Nanobody design against a DUF6916 domain-containing protein

A tyrosine on a beta strand is the landmark of this site on a DUF6916 domain-containing protein from Bacteroidota. Near it lie a second tyrosine, a lysine and glutamate in a loop, and a hydrophobic stretch of proline, leucine and glycine. All structures and binding outcomes here come from computation, not measurement.

Target sequence: MLEQISIANFQPHLNETFSIRFTPEATHPAVLTKVTPWSHGSDKYRQPFTLELETDLKETYYLQGSFTLVHPTAGELVLFMVPLGLGSMGMRYEIVFS

Starting nanobody (VHH): QVQLVESGGALVQPGGSLRLSCAASGFTFSIAEMRWYRQAPGKEREWVAGILLINGATSYEDSVKGRFTISRDDARNTVYLQMNSLKPEDTAVYYCAAAPPIGGGEVRGGKYWGQGTQVTVSS

The two are predicted to dock like this:
């Protein structure tokens, strides 16, 4: 399932607001701020890429783990996310598709 | 019991340097985000710099980039703010804050504050 997801699924949503559901009781808005392809992908396989999302988490953060990425119209994915440090709005998270 | 103790605030001339320290206890230091804030008289407290200790990532408010550097000493559970090229507008009470993560052991997430240390940049 995740192997069928490509960078093209995310590029149109750059700068759109998603949500990250960290727990059943904790969902936070998250803006997709970067969609970055890896430069040495293979023509035979999906090109690796990275997403960066900036949440509104200013008071605390969640340790890396699998959380649900939610788009208002495009659906939900459970993806592994790594905190990158505080940005201008809140804690930033990275998702790698490799 | 989370405790944050700032020190190193002083009166300095414009262009001078100071190093602030924040000694931390009561939470797992190595996975917290540690932050510096400042509050000038009559203004709201504003974020200055942060370090995410689990990976060492640092970030800075635009007006201090290139002048301020946040660092850590894990052996002493301490973070520092090195402030160079100080300006009168840097005058404020500087606060250390800790943001231990949710999911990082028995300590609940949240943001905890120190009591502050005064920095004054004046001739």
């Amino acid at each position: 399932m995740l192997e069928q997801i490509s960078i093209a699924n995310f590029q149109p949503h750059l700068n759109e607001t998603f949500s990250i559901r960290f727990t059943p009781e904790a969902t936070h808005p998250a803006v997709l701020t970067k969609v970055t392809p890896w430069s040495h992908g293979s023509d035979k396989y999906r090109q690796p890429f990275t997403l960066e999302l900036e949440t509104d988490l200013k008071e605390t953060y969640y340790l890396q783990g699998s959380f649900t990425l939610v788009h208002p119209t495009a659906g939900e994915l459970v993806l592994f996310m790594v905190p990158l440090g505080l940005g201008s709005m809140g804690m930033r998270y990275e998702i790698v598709f490799s | 019991q989370v405790q944050l103790v700032e020190s190193g605030g002083a009166l300095v001339q414009p262009g001078g340097s100071l190093r602030l320290s924040c000694a931390a206890s009561g939470f797992t230091f190595s996975i917290a985000e540690m932050r510096w804030y400042r509050q000038a008289p009559g203004k709201e407290r504003e974020w200055v710099a942060g370090i995410l200790l689990i990976n060492g990532a640092t970030s800075y408010e635009d007006s201090v980039k290139g002048r301020f550097t946040i660092s850590r000493d894990d052996a002493r559970n301490t973070v520092y703010l090195q402030m160079n090229s100080l300006k009168p507008e840097d005058t404020a009470v500087y606060y250390c804050a800790a943001a231990p993560p949710i999911g990082g052991g028995e300590v609940r997430g949240g943001k905890y504050w120190g009591q502050g240390t005064q920095v004054t940049v004046s001739s």

Numbering runs sequentially along each chain and follows no antibody scheme. At the start, binder L52 in CDR2 rests against target Y61, P83, L84, G85 and M91, while binder E33, R35 and W47 gather around target L86. CDR3 runs along target E59 to L63. Each trial is compared with the reference, the best design so far, which is initially the starting nanobody.

Trial 1 is L53M/G110P, and predicted affinity stays level. Binder position 53 in CDR2 has no lasting contact either way, and proline at 110 in CDR3, like glycine, only grazes the target. The pose shifts, and binder E33 gains a hydrogen bond to target Y61 as binder I31 loses one. Neither edit is kept.

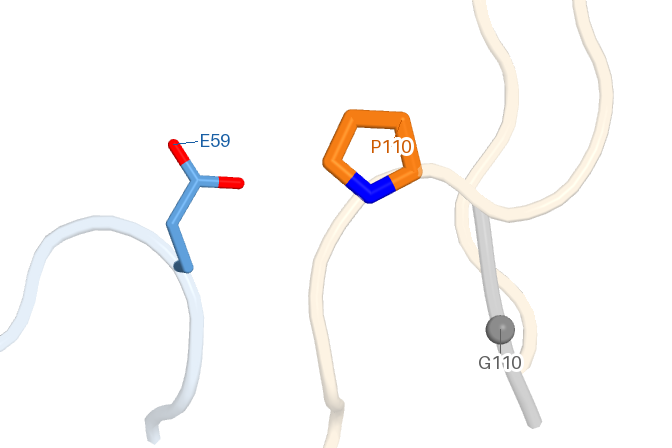
G110P near target E59, with the old binder laid onto the new pose, the old residue in gray, the new one in orange and the target in blue. Only one of the repeated predictions is pictured each time, with dashes for its possible hydrogen bonds; the text follows the consensus of the predictions, so the two can differ.

Were the binder to take on G103R, as in trial 2, the expected result would be a loss of binding. This CDR3 glycine brushes target L63, and the variant cannot be placed reliably. Arginine may be too bulky here, or the loop may need glycine's flexibility.

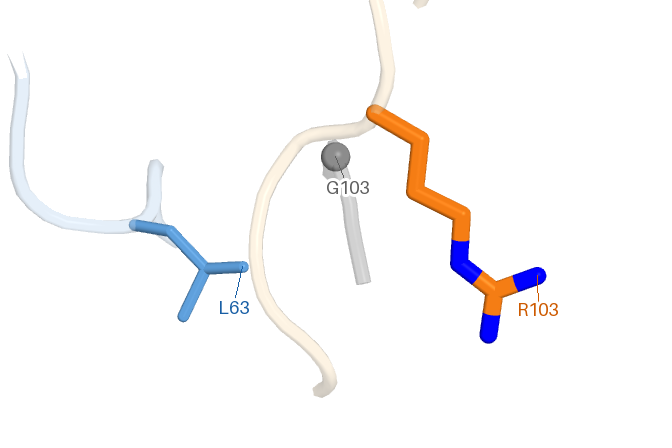
G103R beside target L63, with the variant laid onto the reference pose.

Following L52N/P100H in trial 3, computed affinity decreases. In the reference, binder L52 covers the hydrophobic stretch and the backbone of binder P100 bonds to target T60. The variant has no dependable pose. A polar asparagine plausibly suits that greasy surface less well, but the histidine may share the blame.

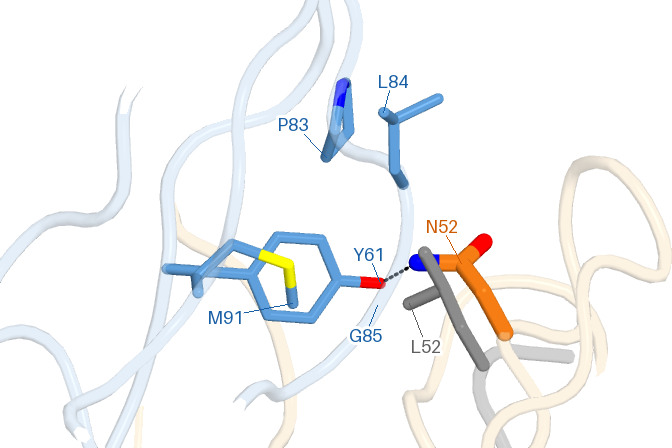
L52N among target Y61, P83, L84, G85 and M91.

For the I31F variant of trial 4, predicted affinity falls. Binder I31 in CDR1 bonds to target Y61 through its backbone, which phenylalanine could also do in principle. With the variant's placement uncertain, the contacts do not explain the loss.

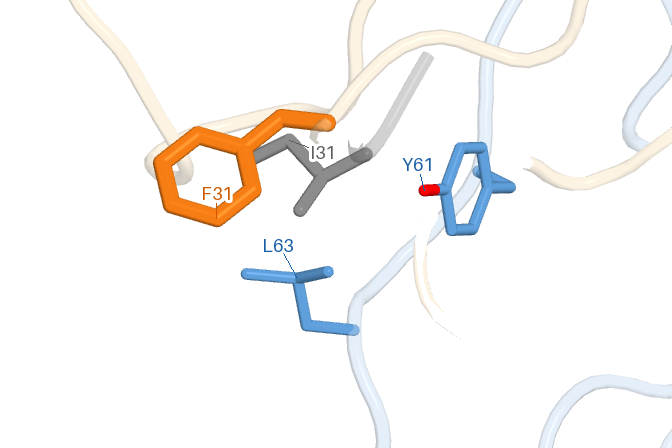
I31F next to target Y61 and L63.

Adopting I102M/G103R in trial 5 would weaken modelled binding. Binder I102 lies against target T60 and Y62 and pairs its backbone with that of target Y61, whereas the variant finds no convincing fit. G103R is unfavorable alone, so this says little about methionine.

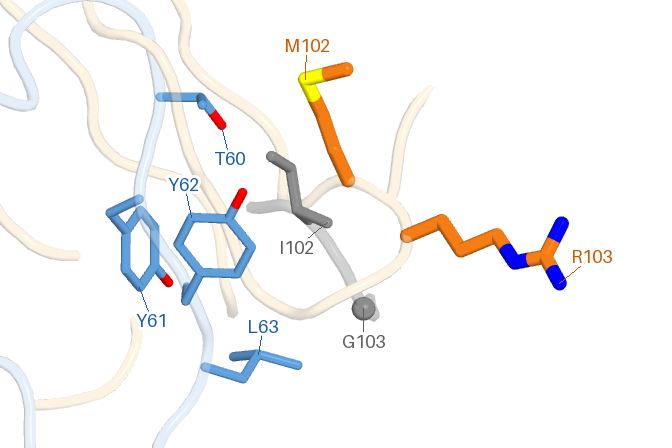
I102M/G103R along target T60, Y61, Y62 and L63, overlaid on the reference pose.

After G110K in trial 6, predicted affinity is maintained. Lysine skims target E59 and T60 as glycine does, forming no salt bridge despite the nearby acid. Binder K111 loses its backbone pairing with target E59 at no evident cost. The reference is unchanged.

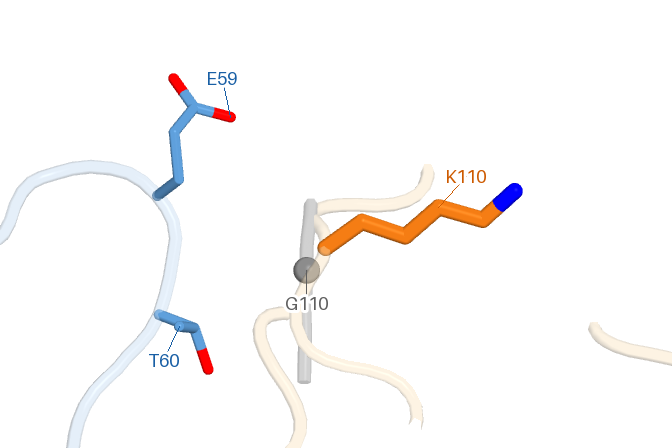
G110K near target E59 and T60.

For E33P in trial 7, computed affinity falls sharply. Binder E33 in CDR1 leans on target L86, and no reliable complex emerges with proline. Proline removes a backbone hydrogen bond donor and restricts the chain, so it may distort this part of the binding face.

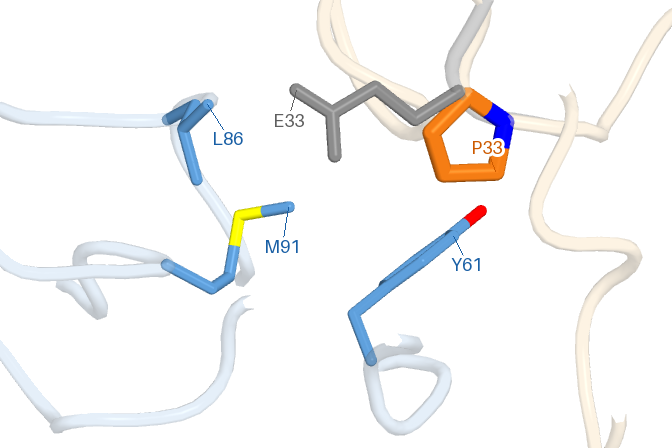
E33P with target Y61, L86 and M91, overlaid on the reference pose.

Taking on G110A in trial 8 would bring a predicted loss of binding. The glycine has only glancing contact with target E59 and T60, and the alanine variant's pose is unresolved. Since lysine is tolerated here, as is proline alongside L53M, simple crowding does not account for the result.

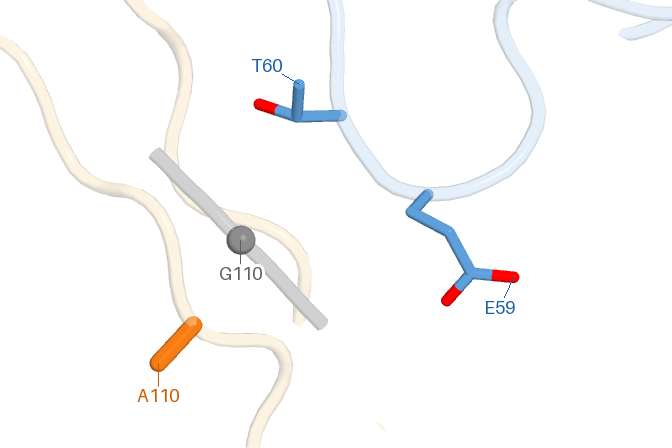
G110A beside target E59 and T60.

Following E33D/L52Y in trial 9, modelled affinity decreases greatly. One edit shortens the side chain that meets target L86, and the other puts a large ring where leucine fits between target Y61 and the hydrophobic stretch. Either could explain why the variant has no trustworthy placement.

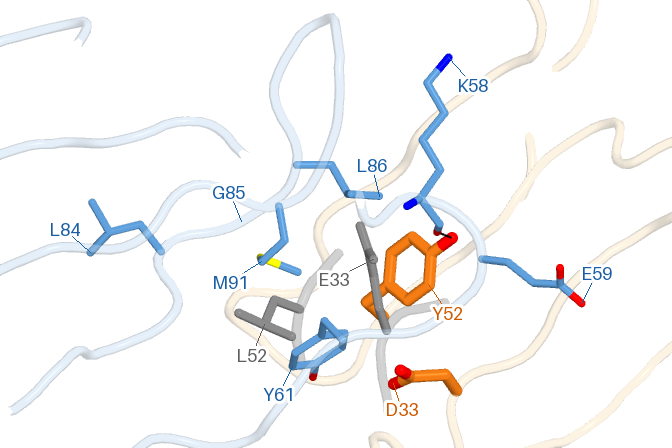
E33D/L52Y with target residues including Y61, L84, L86 and M91.

For I54W/A99R in trial 10, predicted affinity drops steeply. Binder I54 in CDR2 sits just within reach of target Y61 and L63, and binder A99 in CDR3 just within reach of target E59 to Y61. Both replacements are much larger and may crowd the interface, though there is no firm pose to confirm this.

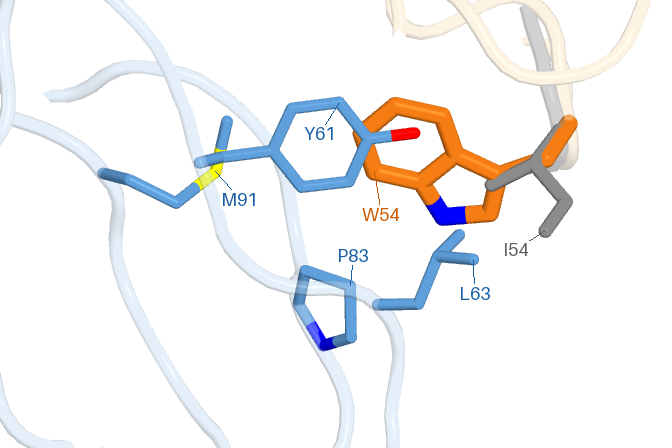
I54W near target Y61, L63, P83 and M91, overlaid on the reference pose.

Were the binder to take on L52I/A57S, as in trial 11, the result would be a large improvement in predicted binding. Isoleucine keeps leucine's contacts with target P83, L84, G85 and M91 but leaves target Y61, which binder E33 now engages. Where alanine hardly reaches target L84, serine rests on it and hydrogen bonds to its backbone. Binder I54 also settles against target L63, while binder S59, P100 and K111 lose hydrogen bonds. CDR2 seems to seat better, though neither edit can be credited alone. Both carry forward into the new reference.

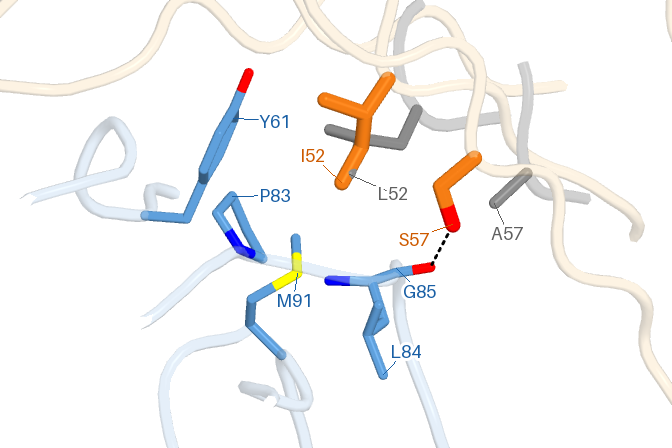
L52I/A57S against target Y61, P83, L84, G85 and M91.

After I54R in trial 12, computed affinity decreases. Isoleucine makes a hydrophobic contact with target L63, whereas arginine only brushes target L63 and Q64. The likely cost is trading that contact for a charge with no partner.

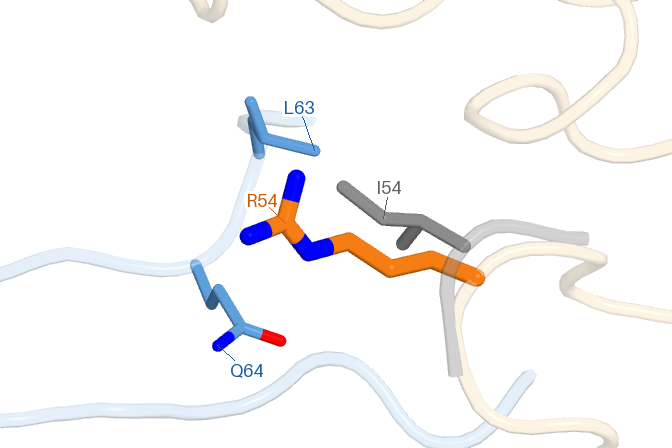
I54R beside target L63 and Q64.

For I52F/N55L in trial 13, predicted affinity falls a long way. Binder I52 fits the hydrophobic stretch and binder N55 bonds to the backbone of target P83, but the variant cannot be positioned with confidence. Leucine's side chain cannot make that bond, and phenylalanine may be too large.

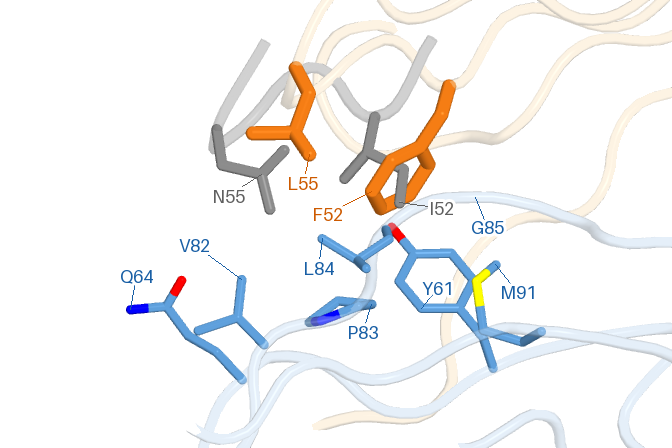
I52F/N55L with target residues including Y61, P83, L84 and M91.

Adopting R35D in trial 14 would cause a large loss of modelled binding. Binder R35 in CDR1 bonds to the backbone of target K58 and lies against target L86. The variant has no settled pose, probably because aspartate is short, cannot donate that bond and brings negative charge near target E59.

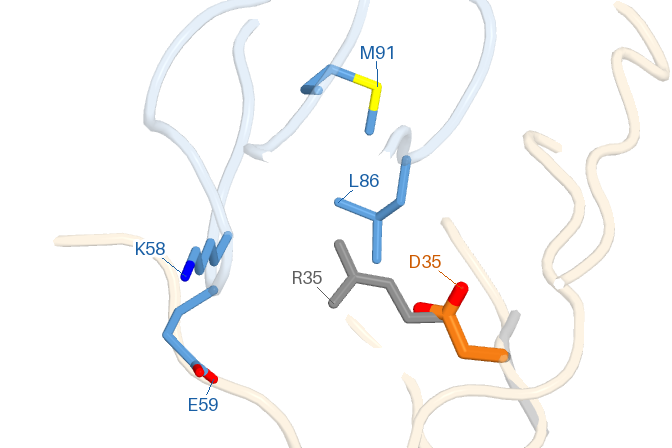
R35D near target K58, E59, L86 and M91, overlaid on the reference pose.

Following I54A/G109A in trial 15, predicted affinity holds steady. Binder position 54 gives up target L63, while position 109, previously only grazing target T60, now rests on target E59 and pairs with its backbone. The pose shifts, bringing binder G105 and E106 onto target L63 and Y62 as binder P101 and I102 lose contacts with target Y61. Gains and losses appear to cancel, and the edits are not kept.

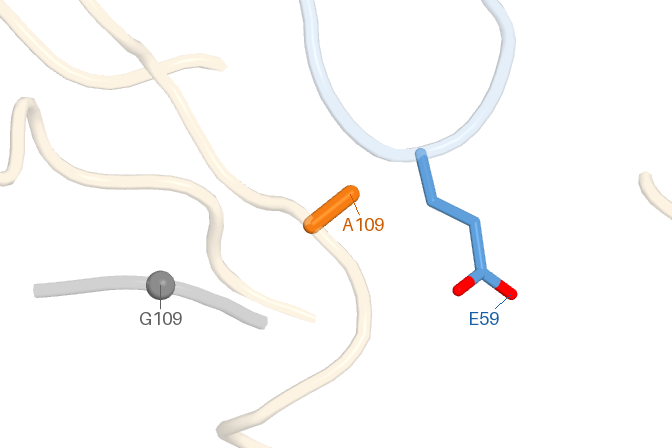
G109A at target E59, with the old binder laid onto the new pose.

For A99F/E106I in trial 16, computed affinity rises. Phenylalanine presses against target E59, which alanine scarcely reaches, and isoleucine lies on target Y62, where glutamate has no stable contact in the reference. Binder G105 and V107 form backbone bonds with target L63 and Y61, although binder I52 lets go of target G85 and binder I54 of target L63. The two nonpolar side chains may together help CDR3 lie along the target strand. This variant becomes the reference.

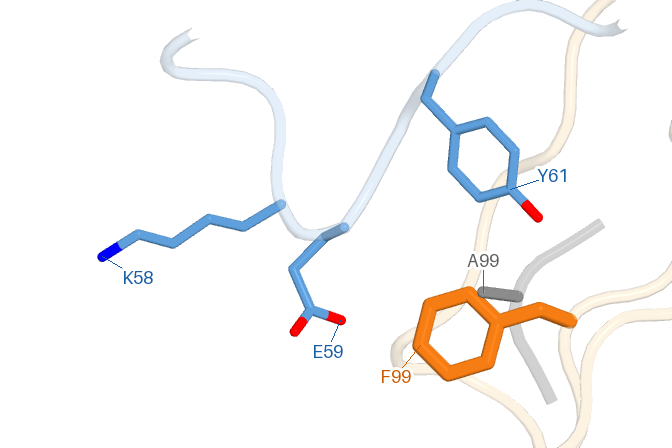
A99F near target K58, E59 and Y61.

Taking on E33W/R35W in trial 17 would mean a severe loss of expected binding. Binder E33 and R35 hydrogen bond to target Y61 and the backbone of target K58, respectively. Two bulky indoles probably cannot reproduce that polar geometry, and no credible pose results.

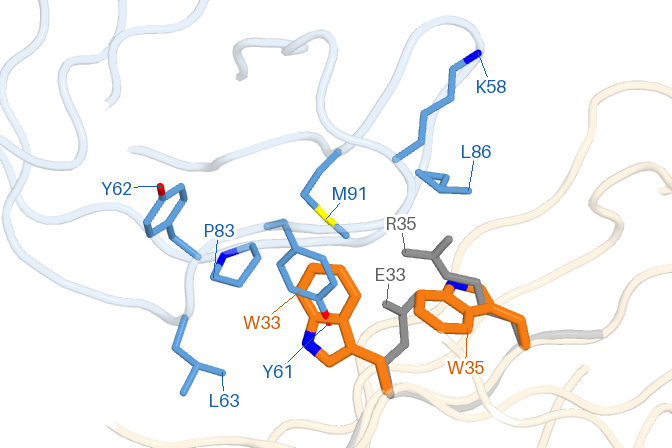
E33W/R35W with target residues including K58, Y61 and L86, overlaid on the reference pose.

After F29S in trial 18, predicted affinity increases. Neither residue at this CDR1 position makes steady contact with the target, yet binder R35 gains a salt bridge to target E59 and binder R108 a hydrogen bond to target T60. The effect is presumably indirect, perhaps through a change in how CDR1 sits. The edit joins the reference.

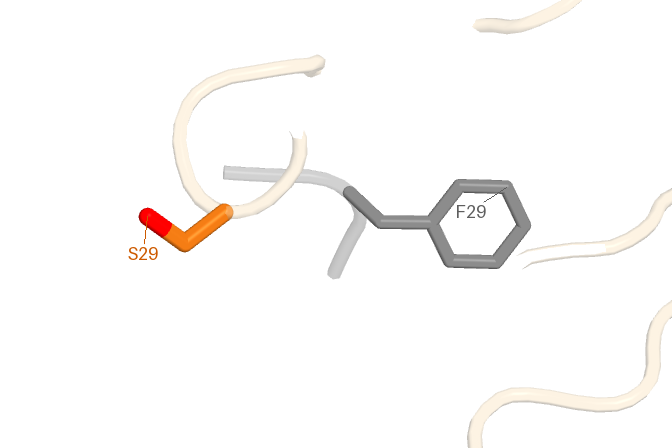
F29S, with the old binder laid onto the new pose and no target residue close enough to draw.

For S57I/G110M in trial 19, modelled affinity falls heavily. Isoleucine still touches target L84 but lacks serine's bond to its backbone, and methionine loses glycine's faint contact with target E59. Binder R35 and Y37 also lose their links to target E59, and binder R108 its bond to target T60. The missing hydroxyl is a plausible cause, but the two edits are not separated.

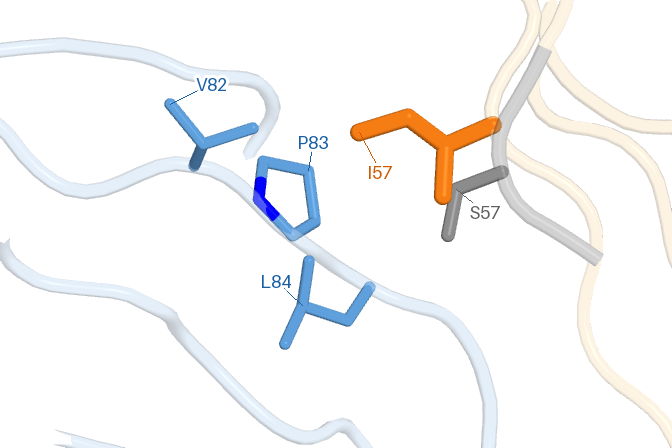
S57I beside target V82, P83 and L84.

The best design overall is that of trial 18, carrying F29S/L52I/A57S/A99F/E106I. It is predicted to bind far better than the start, and its interface is modelled with confidence.

Final sequence: QVQLVESGGALVQPGGSLRLSCAASGFTSSIAEMRWYRQAPGKEREWVAGIILINGSTSYEDSVKGRFTISRDDARNTVYLQMNSLKPEDTAVYYCAAFPPIGGGIVRGGKYWGQGTQVTVSS

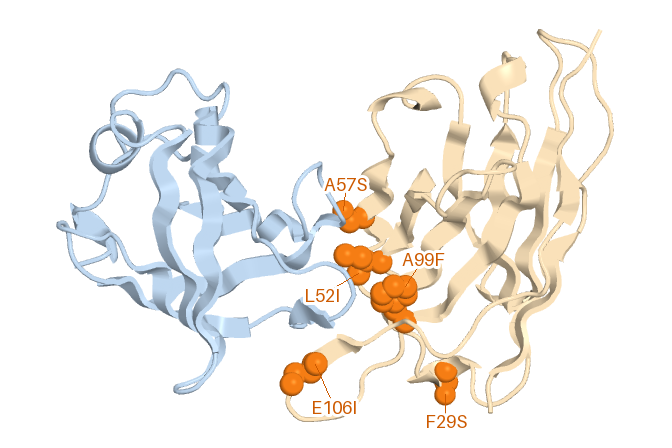
The whole final complex, with the target in pale blue, the binder in pale orange and the side chains that differ from the start as orange spheres.

The predictions favor a binder that covers the target's hydrophobic stretch with compact side chains while hydrogen bonding to its exposed backbone. In CDR2 that means isoleucine at 52 against target P83 and L84, with small polar donors, N55 and S57, alongside. Binder E33 holds target Y61, binder R35 and Y37 supply a positive charge and a hydroxyl for target E59, and binder W47 covers target L86. In CDR3 they favor an aromatic residue at 99 against target E59 together with an aliphatic one at 106 against target Y62, while binder G105, V107 and G109 pair with the target backbone. Away from the contact surface, serine is preferred to phenylalanine at binder position 29.

On the binder, the predictions argue against proline at 33, aspartate at 35, arginine at 54 or 103, phenylalanine at 31 and alanine at 110. Paired edits also cast doubt on aromatic or polar residues at 52, tryptophans at 33 and 35, and hydrophobic replacements for the hydrogen bond donors at 55 and 57.